# Reviewing a nanobody against a Rhizobium oxidoreductase

## The starting design

The starting design is a 115-residue nanobody modelled against a molybdopterin-dependent oxidoreductase from Rhizobium leguminosarum, possibly a single domain of it. All structures and outcomes here are computational predictions, and none has been checked by experiment.

Target sequence: MEITDAQFKNLPHVDLEVKGQDGTIYKYSGVELGRILALASIPIKAQLRGKDIDKFIVALGADGFGAVFSLPEFDTGRFIVADELDGEPIGASDGPLQVISPDDARRSRWVKQLNRITVRKALP

Starting nanobody, numbered sequentially rather than by an antibody scheme: QVQLQESGGGLVQPGGSLRLSCAASGSSVSNYTMGWYRQPPGKQREWVATIYTIGYLDYADSVKGRFAISRDNAKNTVYLQMNDLKPEDTAVYYCNALNLDTSSWGQGTQVTVSS

The predicted pose of the binder on its target:
Amino acid sequence: MEITDAQFKNLPHVDLEVKGQDGTIYKYSGVELGRILALASIPIKAQLRGKDIDKFIVALGADGFGAVFSLPEFDTGRFIVADELDGEPIGASDGPLQVISPDDARRSRWVKQLNRITVRKALP
Amino acid sequence: QVQLQESGGGLVQPGGSLRLSCAASGSSVSNYTMGWYRQPPGKQREWVATIYTIGYLDYADSVKGRFAISRDNAKNTVYLQMNDLKPEDTAVYYCNALNLDTSSWGQGTQVTVSS
Repeated sequence: MEITDAQFKNLPHVDLEVKGQDGTIYKYSGVELGRILALASIPIKAQLRGKDIDKFIVALGADGFGAVFSLPEFDTGRFIVADELDGEPIGASDGPLQVISPDDARRSRWVKQLNRITVRKALP
Repeated sequence: QVQLQESGGGLVQPGGSLRLSCAASGSSVSNYTMGWYRQPPGKQREWVATIYTIGYLDYADSVKGRFAISRDNAKNTVYLQMNDLKPEDTAVYYCNALNLDTSSWGQGTQVTVSS
């Protein structure tokens, strides 16, 4: 599925502060990834049932890089799709939309230039 | 094409209650993520509450515990119950219907909270 720029602007936005390795505080702003999933009628949180527990999403960037997020992770995960960094649009190398996964040990799932989200299941 | 009409706004004293209605036509509200937004005087429009097609309810921090969004599919109407109203809740309130293809807005209803 694709989230259009016009639809992205109509979902609630939040701010998320992330501390860099040098101690610098970066403020990302955007839409919680869980809200985008709910817009697409993908069950999360209290709506997630046993038949859907093996499901995950793939967040795909323009360069074909993808990262996996399981549906159960949205119970507590602080994932956002950011369109702003420190009050400015995200620069072209990372933006216009970037996945922020602040609690991961590494930034491997911080998908740059996000353009597509797909839903898959682990079991056939 | 869904069309939306808000009603139920008015003047109320602090601590009072109002229930806003968003009547839909042209399509069922059950097909949309339905939301309430508000625009305070001199400020940008801000999100208030959302009910998703899957039944998930979502609220802005400033209204949690005071406002409740609900949907009546038989009447094709979405409601916003507003309790313990404060002067900062003064705004034009808008209903929104959102799916992957379209975004539709009502024309708004004025809520004024004043002594």

The nanobody covers two helical stretches of the target and their adjoining loops. Binder T33 in CDR1, Y52 in CDR2, and L98 and L100 in CDR3 gather around target L39. Binder Y37 and S103 hydrogen-bond to target N10, while framework W47 and D58 of CDR2 meet target R35. The rest of CDR2 reaches toward target S41, K45 and Q47.

Every replacement is in the binder, and each variant is compared with the parent sequence, the best design at that point.

## T33V + I54E + S103N

Predicted binding is much weaker, and the model cannot place the variant reliably. In the parent, T33 touches target L39, I54 rests on target A38, S41 and Q47, and S103 bonds to target N10. Putting a charge at a packing position may be costly, but the three effects cannot be separated.

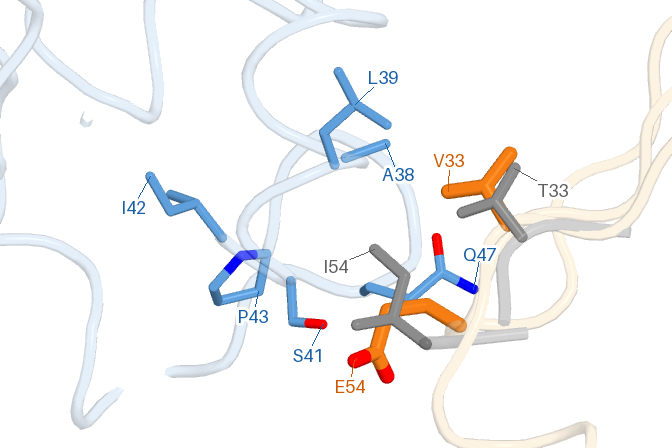
Binder I54E and T33V near target A38, L39 and S41, with old side chains gray, new ones orange and target residues blue. Throughout, dashed lines are the polar contacts of just the one model drawn; the description keeps to bonds found in a majority of the models.

## Y52F + L98M + D101G

Computed binding drops sharply, leaving no dependable pose. Y52, which covers target A38 and L39, loses its hydroxyl. L98, seated against target N10, L11 and L39, becomes more flexible, and glycine may further loosen CDR3 where D101 grazes target Q7.

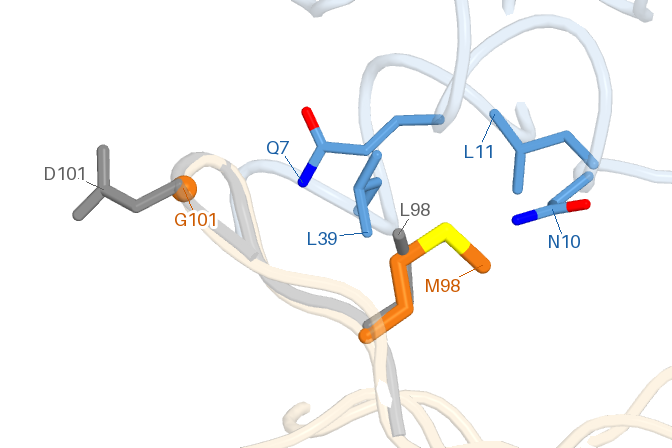
Binder L98M and D101G beside target Q7, N10, L11 and L39.

## Y52W + T102N + S103N

This variant is a poorer predicted binder. The larger W52 keeps target L39 but trades A38 for L11, P12 and R35. N103 gives up the hydrogen bond to target N10, and N102 only brushes target Q7, where threonine had no lasting contact.

Elsewhere, binder T53 switches its bond from target S41 to the A38 backbone. Binder Y37 gains packing on target N10 and Y56 on target R35, while T33 and W47 lose their contacts with target L39 and R35, respectively. The new contacts apparently fail to repay those lost.

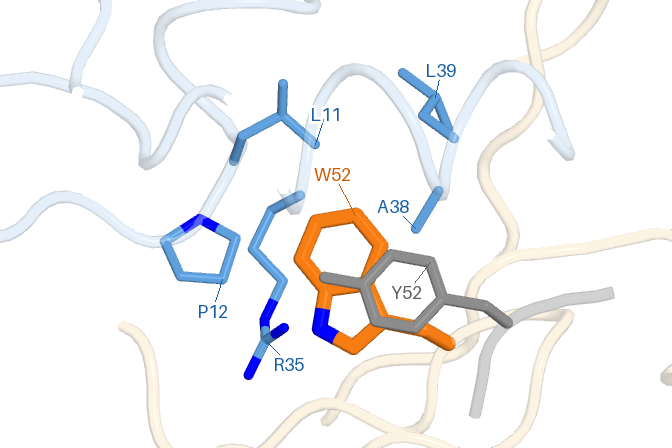
Binder Y52W among target L11, P12, R35, A38 and L39.

## I54V + Y56M + L98P

The calculation strongly disfavors this set and finds no convincing arrangement. Valine shortens I54, and methionine removes the Y56 ring from target K45. Proline at 98 gives up leucine's reach and constrains the CDR3 backbone, a plausible source of harm.

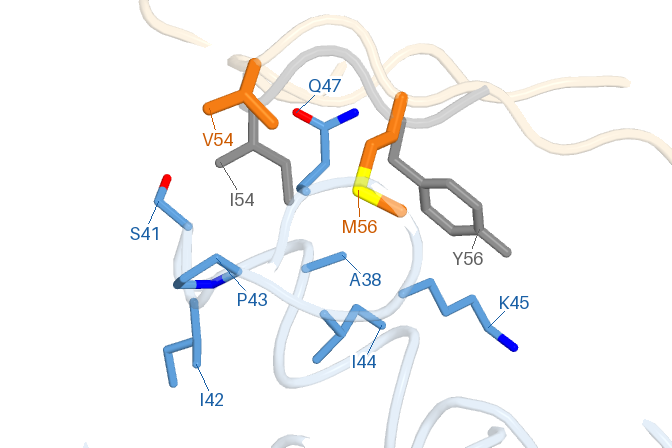
Binder I54V and Y56M near target S41, K45 and Q47, overlaid on the parent pose.

## Y56F + S103D

The pair is predicted to be very damaging, and its placement is uncertain. F56 retains the ring that lies against target K45 in the parent but lacks the hydroxyl. Aspartate at 103 can normally only accept hydrogen bonds, which may suit target N10 less well than serine does.

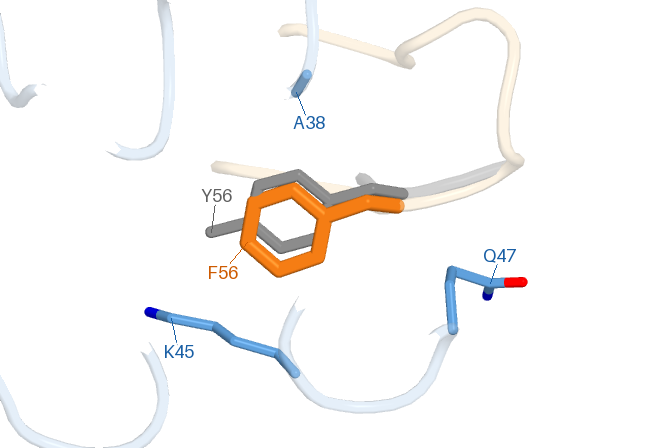
Binder Y56F near target A38, K45 and Q47.

## T33I + L100V

Predicted binding is far weaker, with no trustworthy pose. Both positions touch target L39 in the parent, and the L100 backbone also bonds to target Q7. Isoleucine may crowd this patch, or the shorter valine may fall short of it.

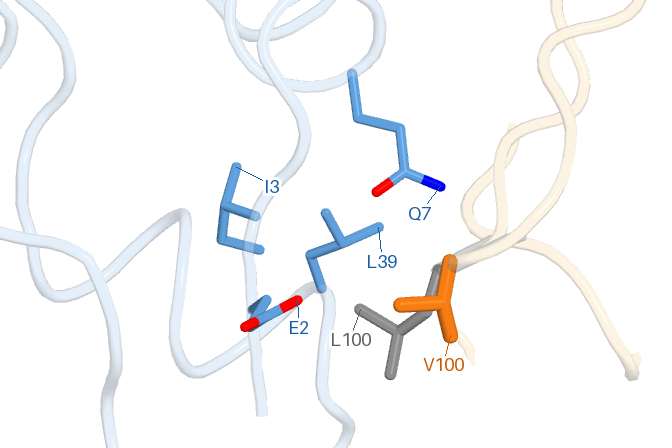
Binder L100V near target Q7 and L39, overlaid on the parent pose.

## I54F + L98N + L100F

Computed binding falls steeply, and the complex is poorly defined. Rigid rings replace the aliphatic side chains at 54 and 100, while asparagine puts a polar amide where L98 meets target L11 and L39. Either crowding or lost hydrophobic contact could be responsible.

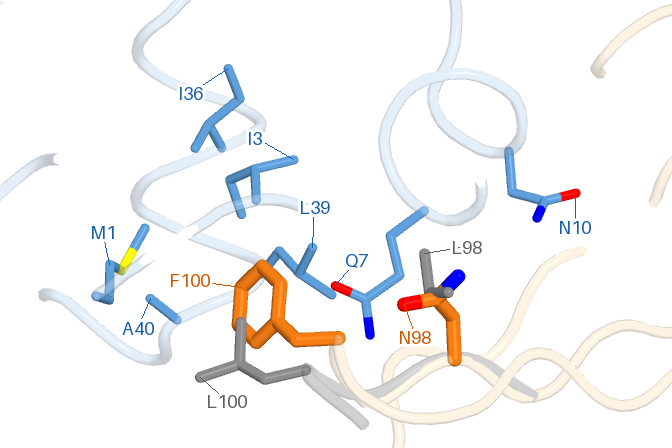
Binder L100F and L98N near target Q7, N10 and L39, overlaid on the parent pose.

## G55Y + L98F

This is a much poorer predicted binder, without a reliable docked structure. G55 in CDR2 only skims target Q47, but its backbone freedom may help the loop turn. Phenylalanine may also be too broad for the space L98 fills.

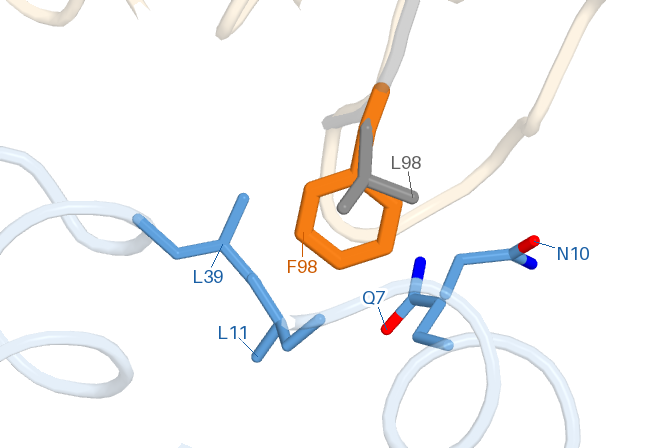
Binder L98F near target N10, L11 and L39, overlaid on the parent pose.

## T53D + Y56L + L100M

Predicted binding is stronger, and this variant becomes the parent sequence. D53 preserves the hydrogen bond to target S41, with a carboxylate well suited to accepting it. L56 keeps target K45 and adds I44, a natural hydrophobic partner for leucine.

M100 lies against target L39 and now A40, although the backbone bond to target Q7 disappears, as does binder T33's contact with L39. Broader nonpolar packing may explain the gain, but no single replacement can be credited.

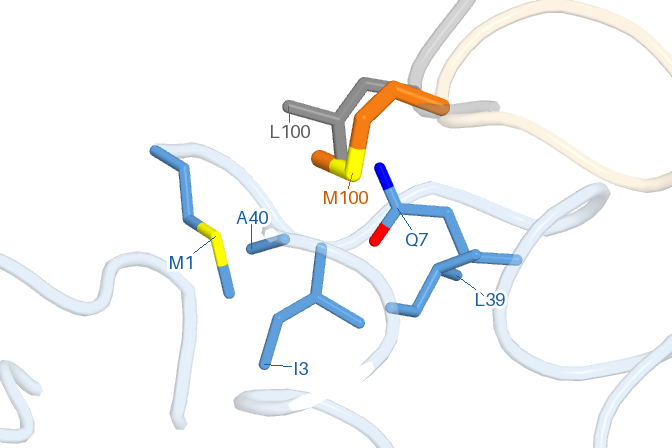
Binder L100M beside target Q7, L39 and A40.

## I54Q + M100L

Computed binding goes down heavily, and no pose is well supported. Glutamine brings a polar amide to the spot where I54 rests on target A38, S41 and Q47. Leucine, the starting residue at 100, replaces the methionine against target L39 and A40.

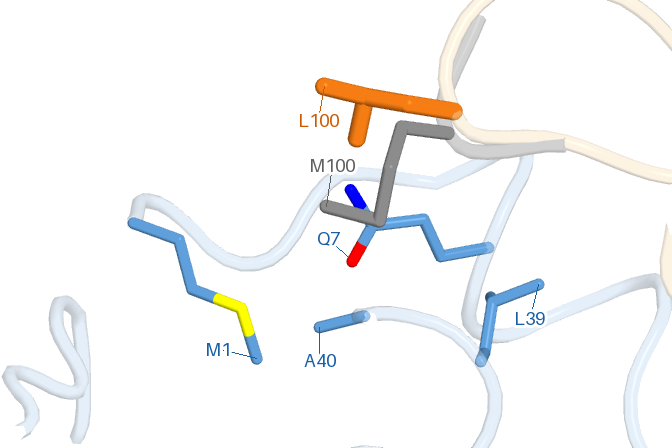
Binder M100L near target L39 and A40, overlaid on the parent pose.

## D58E + L98F

These replacements are predicted to be highly damaging, and the binding mode is unresolved. Glutamate keeps the charge of D58, but its extra length may misalign the salt bridge to target R35. L98F again appears in a losing variant, though never on its own.

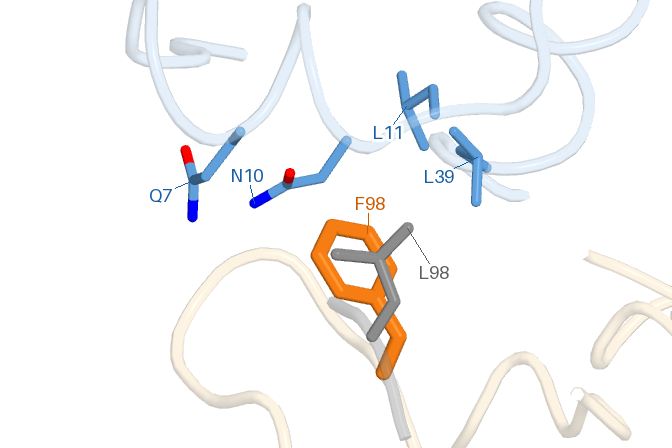
Binder L98F beside target Q7, N10, L11 and L39.

## L56V + S103L

Predicted binding is much weaker. V56 holds no lasting contact where leucine reached target I44 and K45. L103 leans on target N10 but cannot make serine's side-chain hydrogen bond. Binder Y52 gains contact with target R35, which seemingly does little to offset these losses.

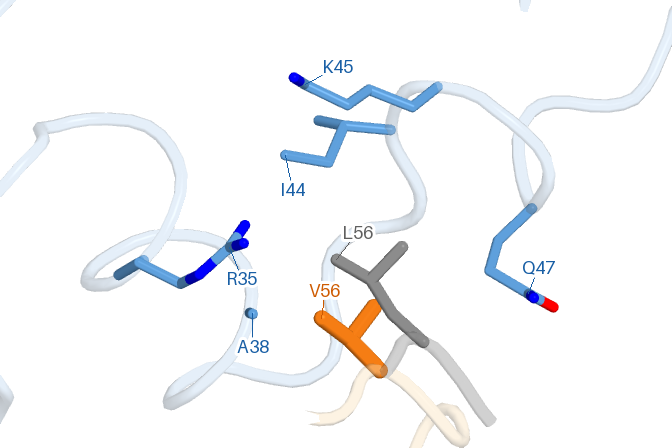
Binder L56V near target I44, K45 and Q47.

## Y52V + D53Y

The calculation heavily disfavors this pair and offers no credible pose. Valine probably covers less of target A38 and L39 than Y52 does, while tyrosine may be too long to reproduce the D53 bond to target S41.

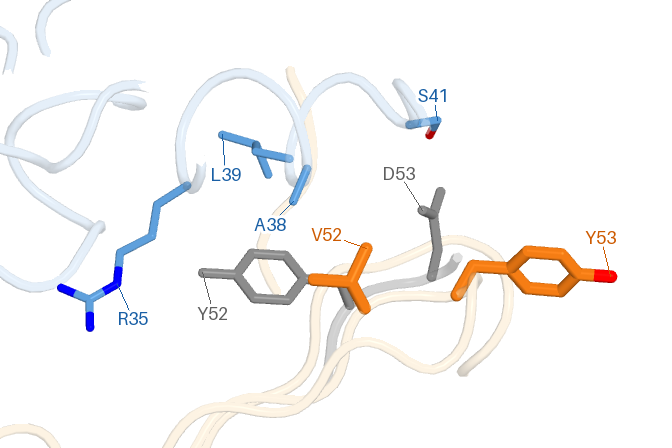
Binder D53Y and Y52V near target A38, L39 and S41, overlaid on the parent pose.

## Y52E + L56S + M100I

Computed binding plunges, and the nanobody's position is uncertain. Glutamate brings charge toward the nonpolar target A38 and L39, and serine withdraws hydrophobic bulk from target I44. Isoleucine branches closer to the backbone than methionine, which may alter the fit against target L39 and A40.

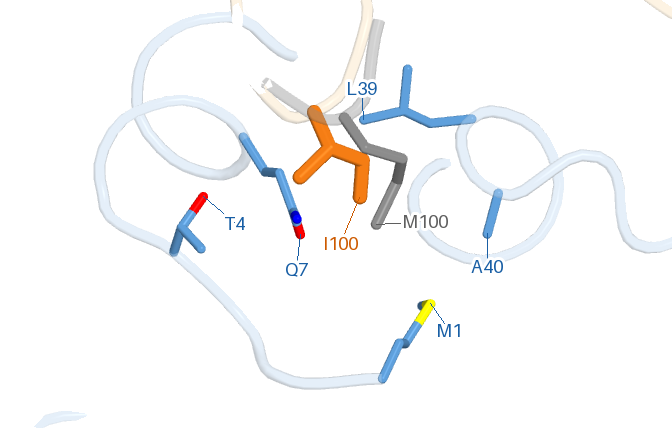
Binder M100I near target L39 and A40, overlaid on the parent pose.

## Y52P + N99F + S103G

The result is a far poorer predicted binder that the model cannot dock convincingly. Proline removes the aromatic ring at 52, and glycine removes the hydroxyl that bonds to target N10. Phenylalanine adds bulk in CDR3, where N99 scarcely reaches target L39.

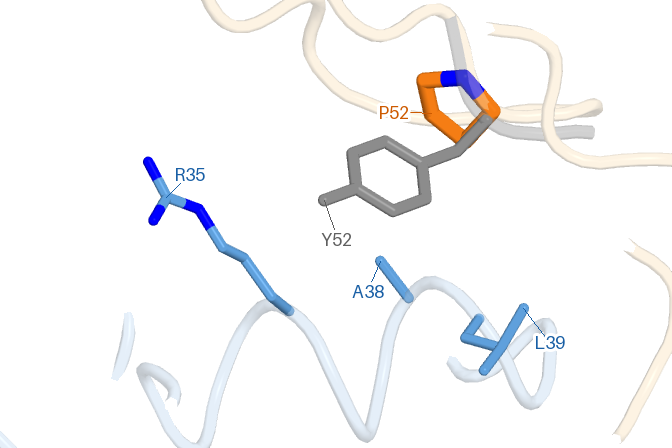
Binder Y52P near target R35, A38 and L39, overlaid on the parent pose.

## I54V + M100T

Predicted binding weakens greatly, with no secure placement. Both side chains shrink, so valine may lose reach toward target S41 and Q47, and the more polar threonine may leave target L39 and A40 poorly covered.

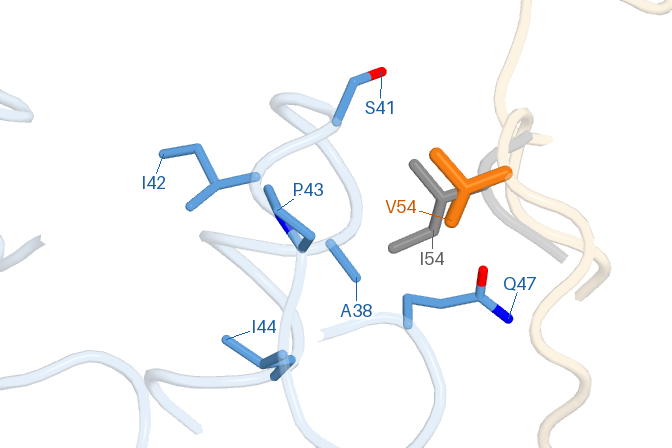
Binder I54V near target A38, S41 and Q47.

## I54Q + L56Y + M100L

This combination is strongly disfavored by the calculation and yields no reliable complex. It repeats I54Q + M100L and restores the starting tyrosine at 56, where leucine meets target I44 and K45. The tyrosine does not rescue the pair.

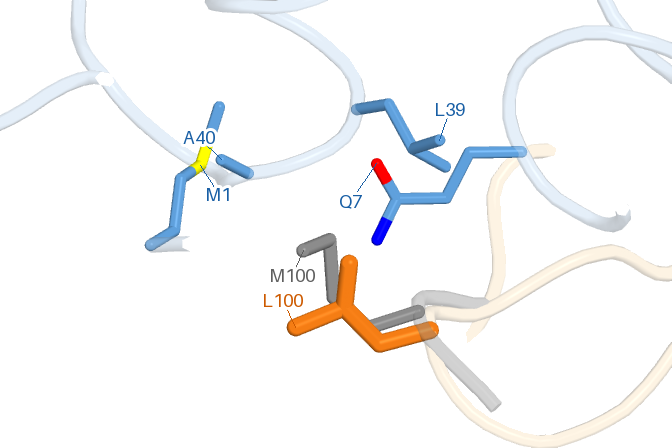
Binder M100L near target Q7, L39 and A40, overlaid on the parent pose.

## I54L + M100L

Computed binding goes up, and both replacements enter the parent sequence. L54 keeps target S41 and exchanges A38 and Q47 for P43, whose nonpolar ring suits leucine. L100 retains target L39 and A40 and adds packing against Q7.

This variant differs from I54Q + M100L only at 54, so the calculation clearly prefers leucine to glutamine there. How the gain over the parent divides between I54L and M100L is unknown.

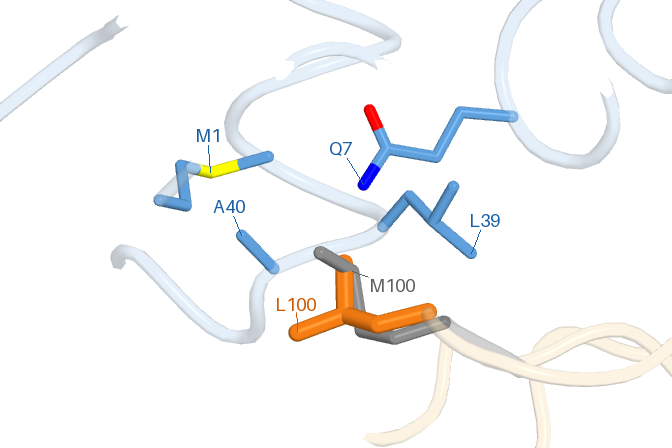
Binder M100L beside target M1, Q7, L39 and A40.

## Y52G + L98F

The pair is predicted to be severely damaging, and no dependable pose emerges. Glycine strips away the side chain covering target A38 and L39, while phenylalanine may crowd target N10, L11 and L39. The parent sequence stands.

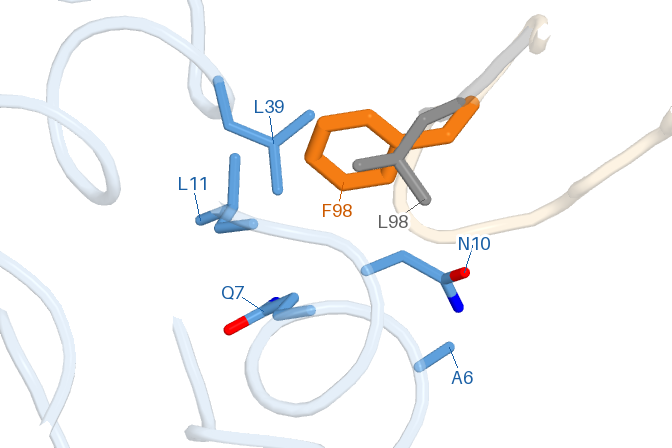
Binder L98F near target N10, L11 and L39, overlaid on the parent pose.

## The resulting design

The best design carries T53D + I54L + Y56L, all in CDR2, with position 100 back at leucine. Its predicted binding is much stronger than that of the start, and its interface is modelled with confidence.

Final nanobody: QVQLQESGGGLVQPGGSLRLSCAASGSSVSNYTMGWYRQPPGKQREWVATIYDLGLLDYADSVKGRFAISRDNAKNTVYLQMNDLKPEDTAVYYCNALNLDTSSWGQGTQVTVSS

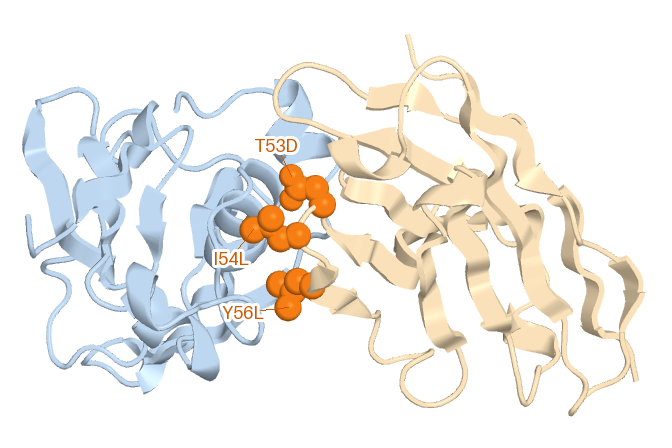
The final complex, with the target pale blue, the binder pale orange and side chains that differ from the start as orange spheres.

## What the predictions favor

The predictions favor a close-fitting, largely nonpolar cover over target L39, supplied by binder T33, Y52, L98 and L100. Every variant that replaces Y52 or L98 fares worse, while position 100 accommodates leucine or methionine. Along the target loop, the best model uses leucine at binder 54 against P43 and at binder 56 against I44 and K45.

Polar anchors surround this packing. Binder D53 bonds to target S41, Y37 and S103 bond to target N10, and D58 pairs with target R35. Binder W47 rests on target P12 and R35. Neither W47 nor Y37 is varied, so their importance rests on the modelled contacts alone.

The results argue against shorter or polar side chains at binder 54, 56 and 100, phenylalanine at 98, and replacing S103. Because replacements always come in groups, these cautions are inferences from combinations. The calculation favors keeping the polar anchors in place while adjusting the shape of the aliphatic side chains along the target loop.